A tryptophan on a β-strand near the start of the chain offers a binder a broad aromatic face to lie against. It belongs to the target, xanthine-guanine phosphoribosyltransferase, an enzyme of purine salvage. Every structure and outcome described here was computed rather than measured, with each effect judged by how a predictive model rated the interface.

Target sequence: MSSPNNDDSHVWVTWDDYNRLIEKLALQVYQSGWEFDQILCLARGGVRVGDVMSRIYDVPLGILATSSYREAAGTKQGELDIAQFITITRGTLSGRVLLVDDMVDTGMTFNRVFNHLKEQFPAITELRSAVLWWKGHSQVTPDYFVDKLPTNPWIHQPFEDYDSLRPHQLEAWIRKGSR

Starting design, a 64-residue minibinder: SLEAFILEVMAGTNEELRRLVPRLVRAGRRDPARFERVARRVIASGALVRHQRGVLRHMIDEVQ

That tryptophan is the target's Trp12, and Leu17, Arg18 and Val21 of the binder's second helix initially rested on it. The binder's fourth helix ran across the target's Trp154, with binder His51 hydrogen-bonding to target Glu160 at one end and binder His58 and Glu62 reaching target Ser9 and His10 at the other. All mutations were made in the binder, each on the best sequence so far, called the working design.

The first design, Arg18→Tyr, was predicted to impair binding severely. Arg18 had lain against the target's Trp12, and with tyrosine the model could not place the binder reliably. Arginine can rest its flexible chain and flat, charged tip on an indole ring, an arrangement that a rigid phenol may not have reproduced.

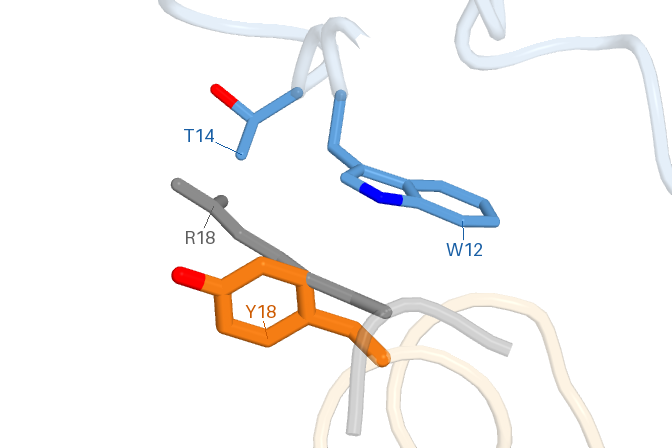
Arg18→Tyr beside target Trp12 and Thr14, with the old side chain in gray, the new one in orange and the target's residues in blue. Here and below, any dashes link polar atoms that lie close in one sampled model; the text follows the consensus of the predictions, so the two can differ.

Asn14→Phe together with Arg57→Lys ranked better. In the second helix, Asn14 had hydrogen-bonded to the target's Glu160. Phenylalanine gave up that bond, kept the backbone hydrogen bond to Asp161, and settled against the target's Trp12, Val13 and His156. Binder Val55 also gained contact with His156. Neither residue at position 57, in the fourth helix, touched the target consistently, so burial of the new ring is the likelier explanation, although it was not tested alone. The pair became part of the working design.

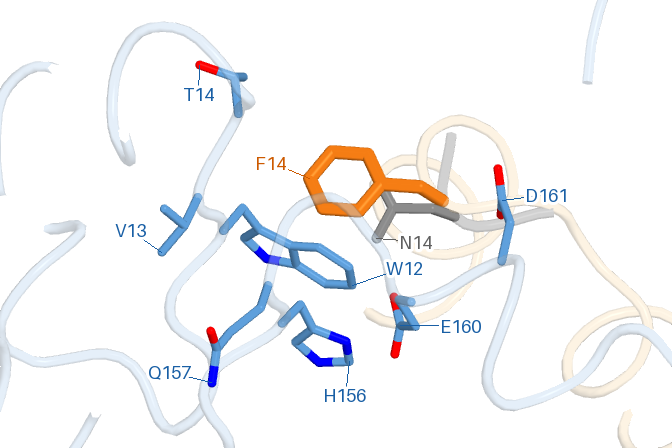
Asn14→Phe among target Trp12, Val13, His156, Glu160 and Asp161.

Leu17→Ile was computed to be strongly unfavorable. Isoleucine still touched the target's Trp12, but binder His51 lost its hydrogen bond to Glu160, while a salt bridge appeared between binder Arg53 and target Glu71. Branching close to the backbone may have shifted how the helix sat, with effects well beyond the mutated residue.

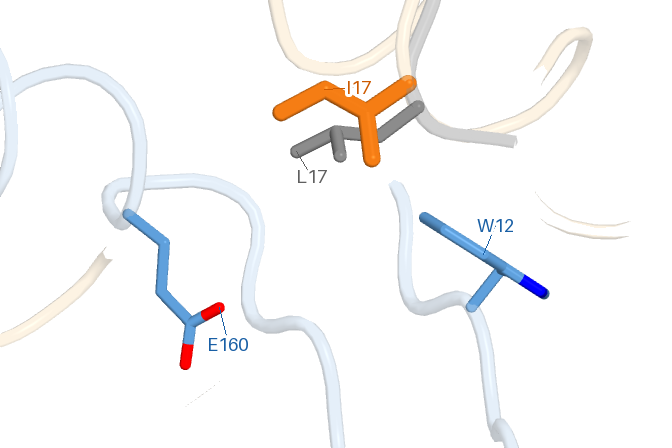
Leu17→Ile with target Trp12 and Glu160.

With Glu62→Ala, predicted affinity was much lower. The glutamate, near the end of the fourth helix, had leaned on the target's Ser9 and hydrogen-bonded to His10. A methyl group can neither reach as far nor make that bond, and no dependable complex emerged, suggesting that this polar contact helped to anchor the helix.

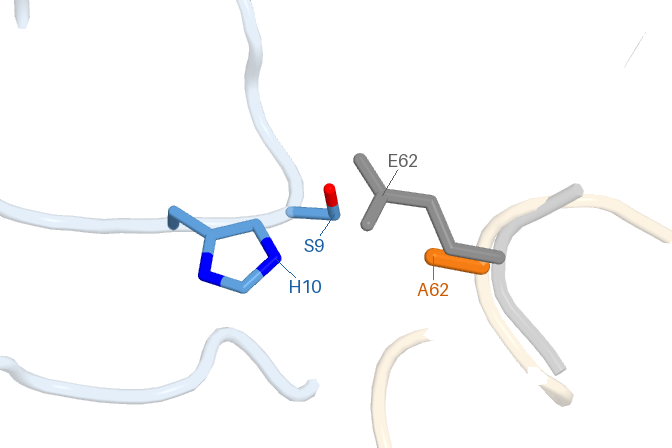
Glu62→Ala near target Ser9 and His10.

The design combining Gly54→Ser and Lys57→Arg ranked worse. Gly54, in the fourth helix, had only grazed the target's Trp154. Serine made fuller contact, but binder Val55 lost its contact with His156, and position 57 still had no steady partner. Even a small side chain may have nudged the helix aside, though the two mutations cannot be separated.

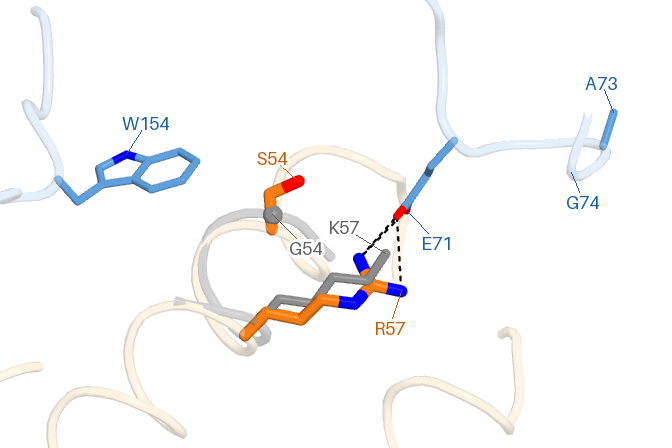
Gly54→Ser and Lys57→Arg with target Glu71, Ala73, Gly74 and Trp154.

Pairing Arg18→Ile with His58→Met was predicted to diminish binding sharply, and the binder's position became uncertain. Besides replacing the arginine on the target's Trp12, this design removed a histidine that had hydrogen-bonded to both the side chain and backbone of Ser9 while resting on Pro153 and Trp154. Methionine is a poor substitute for such polar bonding, but either mutation could have been responsible.

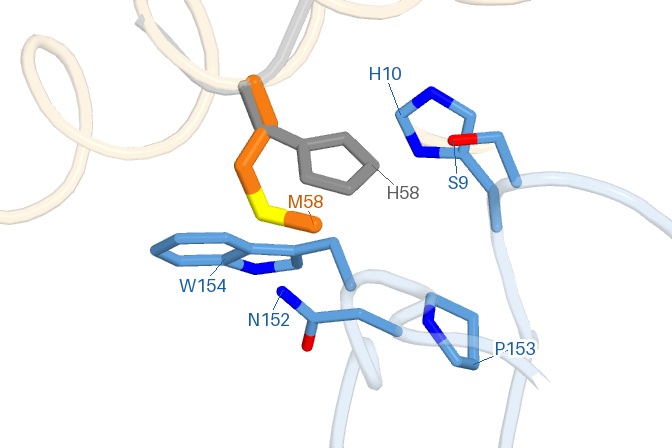
His58→Met, laid onto the earlier design's pose, with target Ser9, His10, Pro153 and Trp154.

Arg18→Phe with Val49→Tyr ranked far worse. Val49, in a binder loop, had sat against the target's Ser164 and Arg166, and Arg18 against Trp12. The model found no convincing arrangement for the variant, so crowding in the loop could not be distinguished from loss of the arginine.

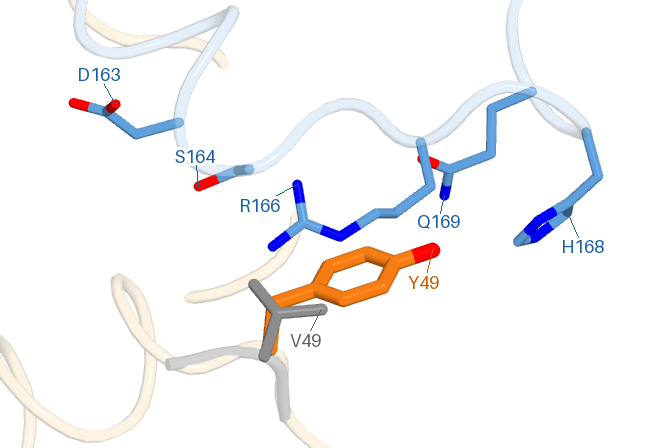
Val49→Tyr, laid onto the earlier design's pose, near target Asp163, Ser164 and Arg166.

Thr13→Val combined with Arg18→Tyr was computed to be highly unfavorable. Binder Thr13, in the loop before the second helix, had touched the target's Trp173. Valine is similar in shape but lacks the hydroxyl, and it did not restore the reliable docking that Tyr18 alone had already lost.

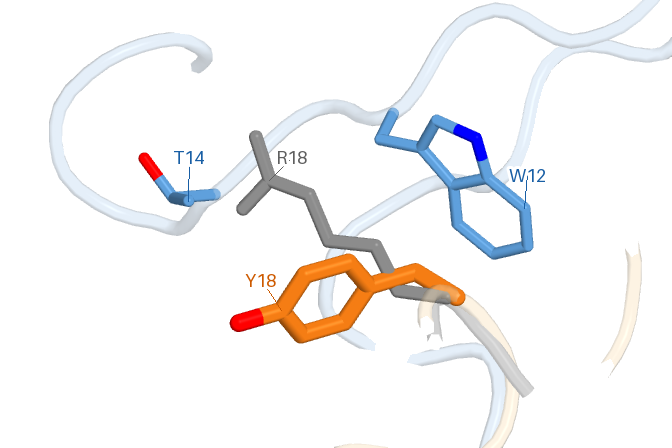
Arg18→Tyr, laid onto the earlier design's pose, beside target Trp12 and Thr14.

Arg18→Leu on its own gave a far lower predicted affinity, again without a trustworthy complex. Leucine suits helices and readily packs against aromatic rings, so hydrophobic contact with the target's Trp12 seems insufficient here. Arginine's length or charge probably mattered.

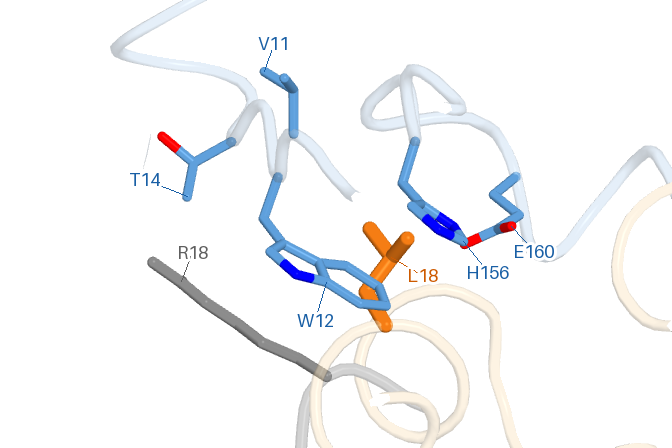
Arg18→Leu, laid onto the earlier design's pose, with target Trp12, Thr14 and His156.

Phe14→Tyr and Lys57→Arg were together predicted to impair binding. Tyrosine kept the contacts with the target's Trp12, His156 and Asp161, but exchanged packing on Val13 for a hydrogen bond to its backbone. Position 57 remained unengaged. A hydroxyl must shed water to enter an interface, and the new bond may not have repaid that cost.

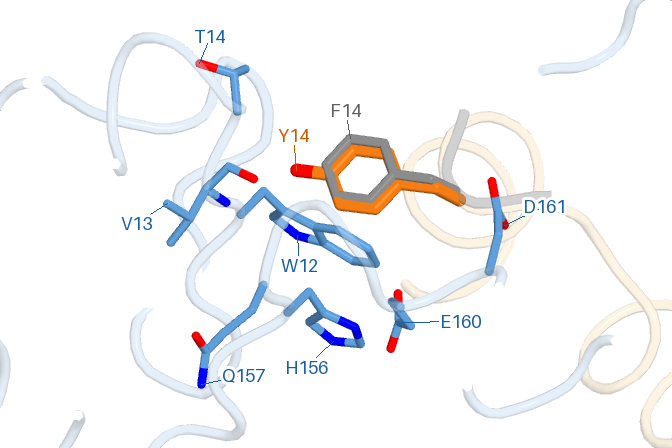
Phe14→Tyr among target Trp12, Val13, His156 and Asp161.

The design carrying Thr13→Val and Phe14→Leu ranked worse. The binder's new valine touched the target's Trp173, as threonine had. Leu14 retained the contacts with the target's Trp12, His156 and Asp161 and reached Pro158, but lost the one with Val13. A smaller, nonplanar side chain may have filled this pocket less well, although the loop mutation could also have contributed.

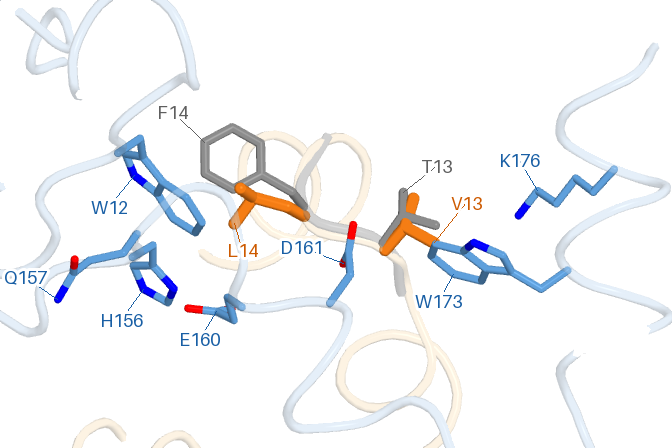
Phe14→Leu and Thr13→Val with target Trp12, His156, Asp161 and Trp173.

Thr13→Asn with Val55→Leu was predicted to improve binding. Both positions kept their target partners, Trp173 for Asn13, and Trp154 and His156 for Leu55, while binder Phe14 gained contact with Pro158. Leucine reaches farther than valine and is more at home in a helix, which may have tightened the fit, but neither mutation can take sole credit. Both were carried forward.

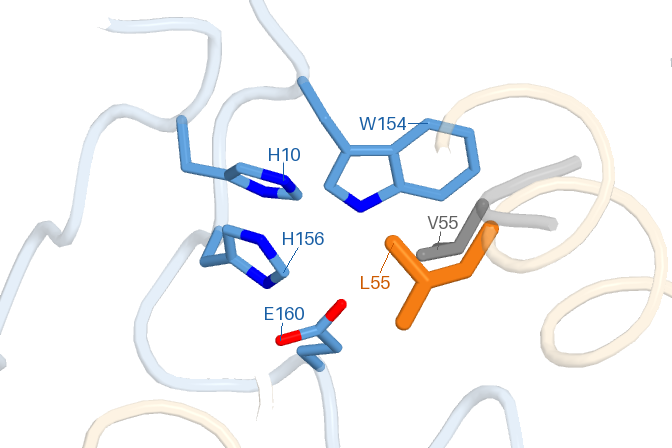
Val55→Leu with target His10, Trp154, His156 and Glu160.

Arg18→Met plus Val21→Lys was computed to be very unfavorable, leaving no well-defined binding mode. Val21, one helical turn beyond Arg18, had nestled against the target's His10 and Trp12. The design put a charge into that packed spot while taking one away from position 18, and either change might have disturbed the fit around Trp12.

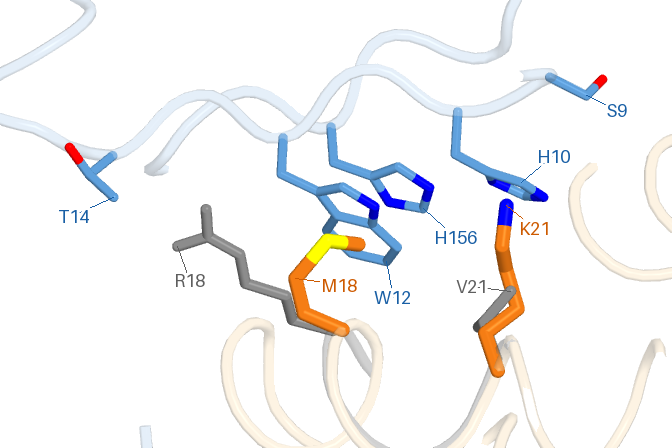
Val21→Lys and Arg18→Met, laid onto the earlier design's pose, near target His10 and Trp12.

Leu17→Arg was predicted to boost binding. Leucine had contacted only the target's Trp12. Arginine preserved that contact and extended to Glu160 and Asp161, forming salt bridges with both. This position lies between an aromatic ring and an acidic patch, which plausibly suits a long hydrocarbon stem with a positive tip. Like leucine, and unlike isoleucine, arginine is also unbranched next to the backbone. Arg17 joined the working design.

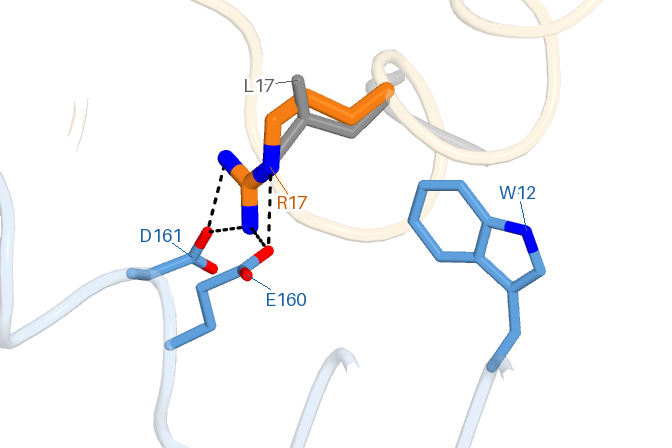
Leu17→Arg with target Trp12, Glu160 and Asp161.

For His58→Thr, predicted affinity was far lower. Threonine still touched the target's Trp154 but lost the hydrogen bonds to Ser9 and the contact with Pro153. Farther along the helix, binder His51 no longer bonded to Glu160. A short polar side chain apparently could not span the gap that histidine had bridged.

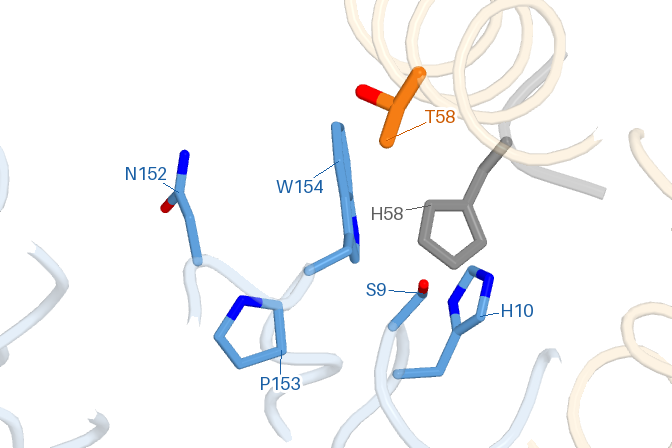
His58→Thr with target Ser9, Pro153 and Trp154.

Leu55→Trp and His58→Tyr together ranked worse. Trp55 kept contact with the target's Trp154 but traded His156 for Glu160 and Ser164. Tyr58 hydrogen-bonded to the backbones of Ser9 and Trp154 and lay against His10 and Trp154, losing Pro153 and the bond to the Ser9 side chain. Binder Glu62 gained packing on His10, but binder His51 lost its hold on both Trp154 and Glu160. The larger rings seem to have made their contacts at that histidine's expense.

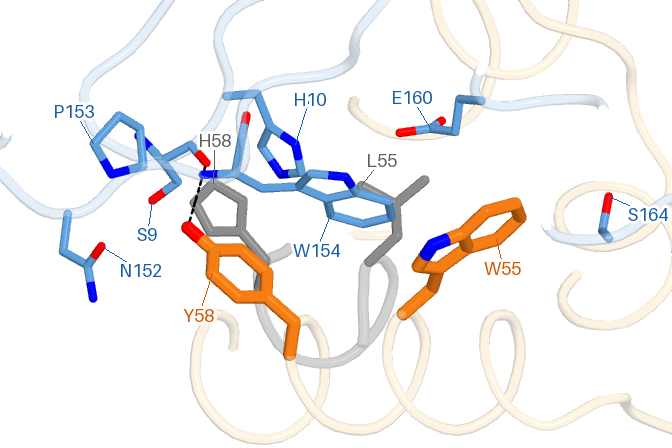
His58→Tyr and Leu55→Trp with target Ser9, His10, Trp154, Glu160 and Ser164.

Arg17→Leu with Arg18→Trp was predicted to diminish binding greatly, and the model could not settle on a complex. Both arginines had rested on the target's Trp12, and leucine could not maintain the salt bridges to Glu160 and Asp161. Since earlier working designs had docked with Leu17, tryptophan at position 18 is the more likely cause of the lost docking.

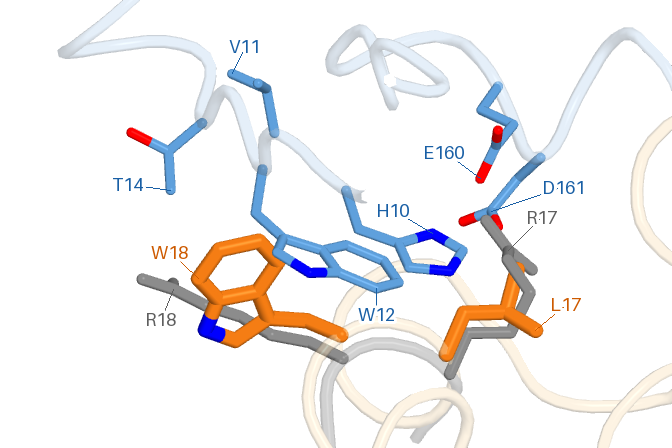
Arg18→Trp and Arg17→Leu, laid onto the earlier design's pose, with target Trp12, Glu160 and Asp161.

Arg18→Tyr combined with His58→Met was computed to be unfavorable. Here the binder did dock, with Tyr18 against the target's Trp12 and Asn5 and hydrogen-bonded to Ser3 and Asn5. Met58 retained only the Trp154 contact, and binder His51 lost its bond to Glu160. The penalty was milder than in the earlier Tyr18 designs, perhaps because the working design had changed, but the contacts do not settle why.

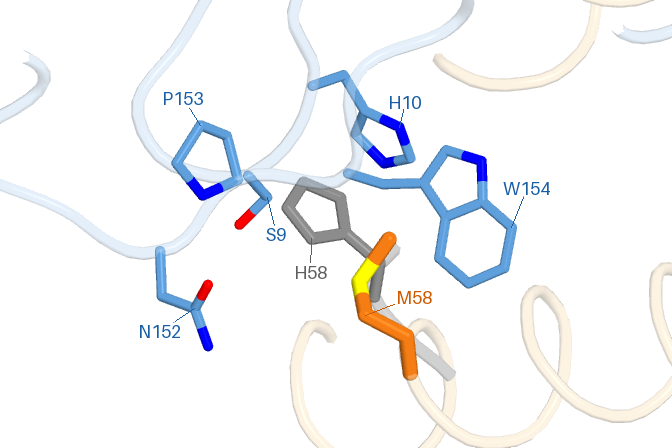
His58→Met with target Ser9, His10, Pro153 and Trp154.

The best design overall was the one produced by Leu17→Arg. It carried Thr13→Asn, Asn14→Phe, Leu17→Arg, Val55→Leu and Arg57→Lys, and ranked far better than the start. Its confidently modelled interface also included a salt bridge from binder Arg29 to target Asp7, and contacts from binder Phe14 to target Thr14 and from binder Gln52 to target Ser164.

Final design: SLEAFILEVMAGNFEERRRLVPRLVRAGRRDPARFERVARRVIASGALVRHQRGLLKHMIDEVQ

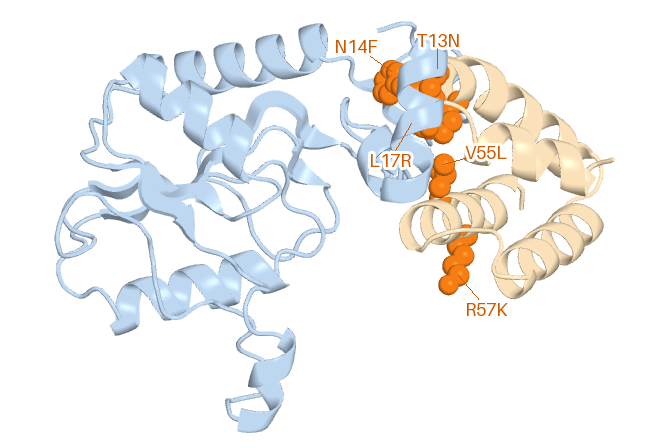
The whole final complex, with the target in pale blue, the binder in pale orange and side chains that differ from the start as orange spheres.

For this target, the predictions favor a binder that covers two tryptophans and secures the polar groups around them. At the target's Trp12, they favor phenylalanine at binder position 14, arginine at 17 to reach Glu160 and Asp161, and arginine at 18, where every design with a replacement ranked worse. Val21 completes that patch. Along the target's Trp154, they favor a medium-sized hydrophobic residue such as leucine at binder position 55, histidine at 58 for Ser9, and glutamate at 62 for His10. Binder His51 was never mutated, but its bond to Glu160 was lost in several poorer designs and seems worth protecting.

The predictions argue against isoleucine at position 17, hydrophobic or aromatic substitutes at 18, and shortening the side chains at 58 or 62. More tentatively, because these mutations came in pairs, they discourage tyrosine or leucine at 14, lysine at 21, and extra bulk at 49, 54 or beyond leucine at 55. New contacts were not enough in themselves, since several designs gained them while giving up established ones and ranked worse.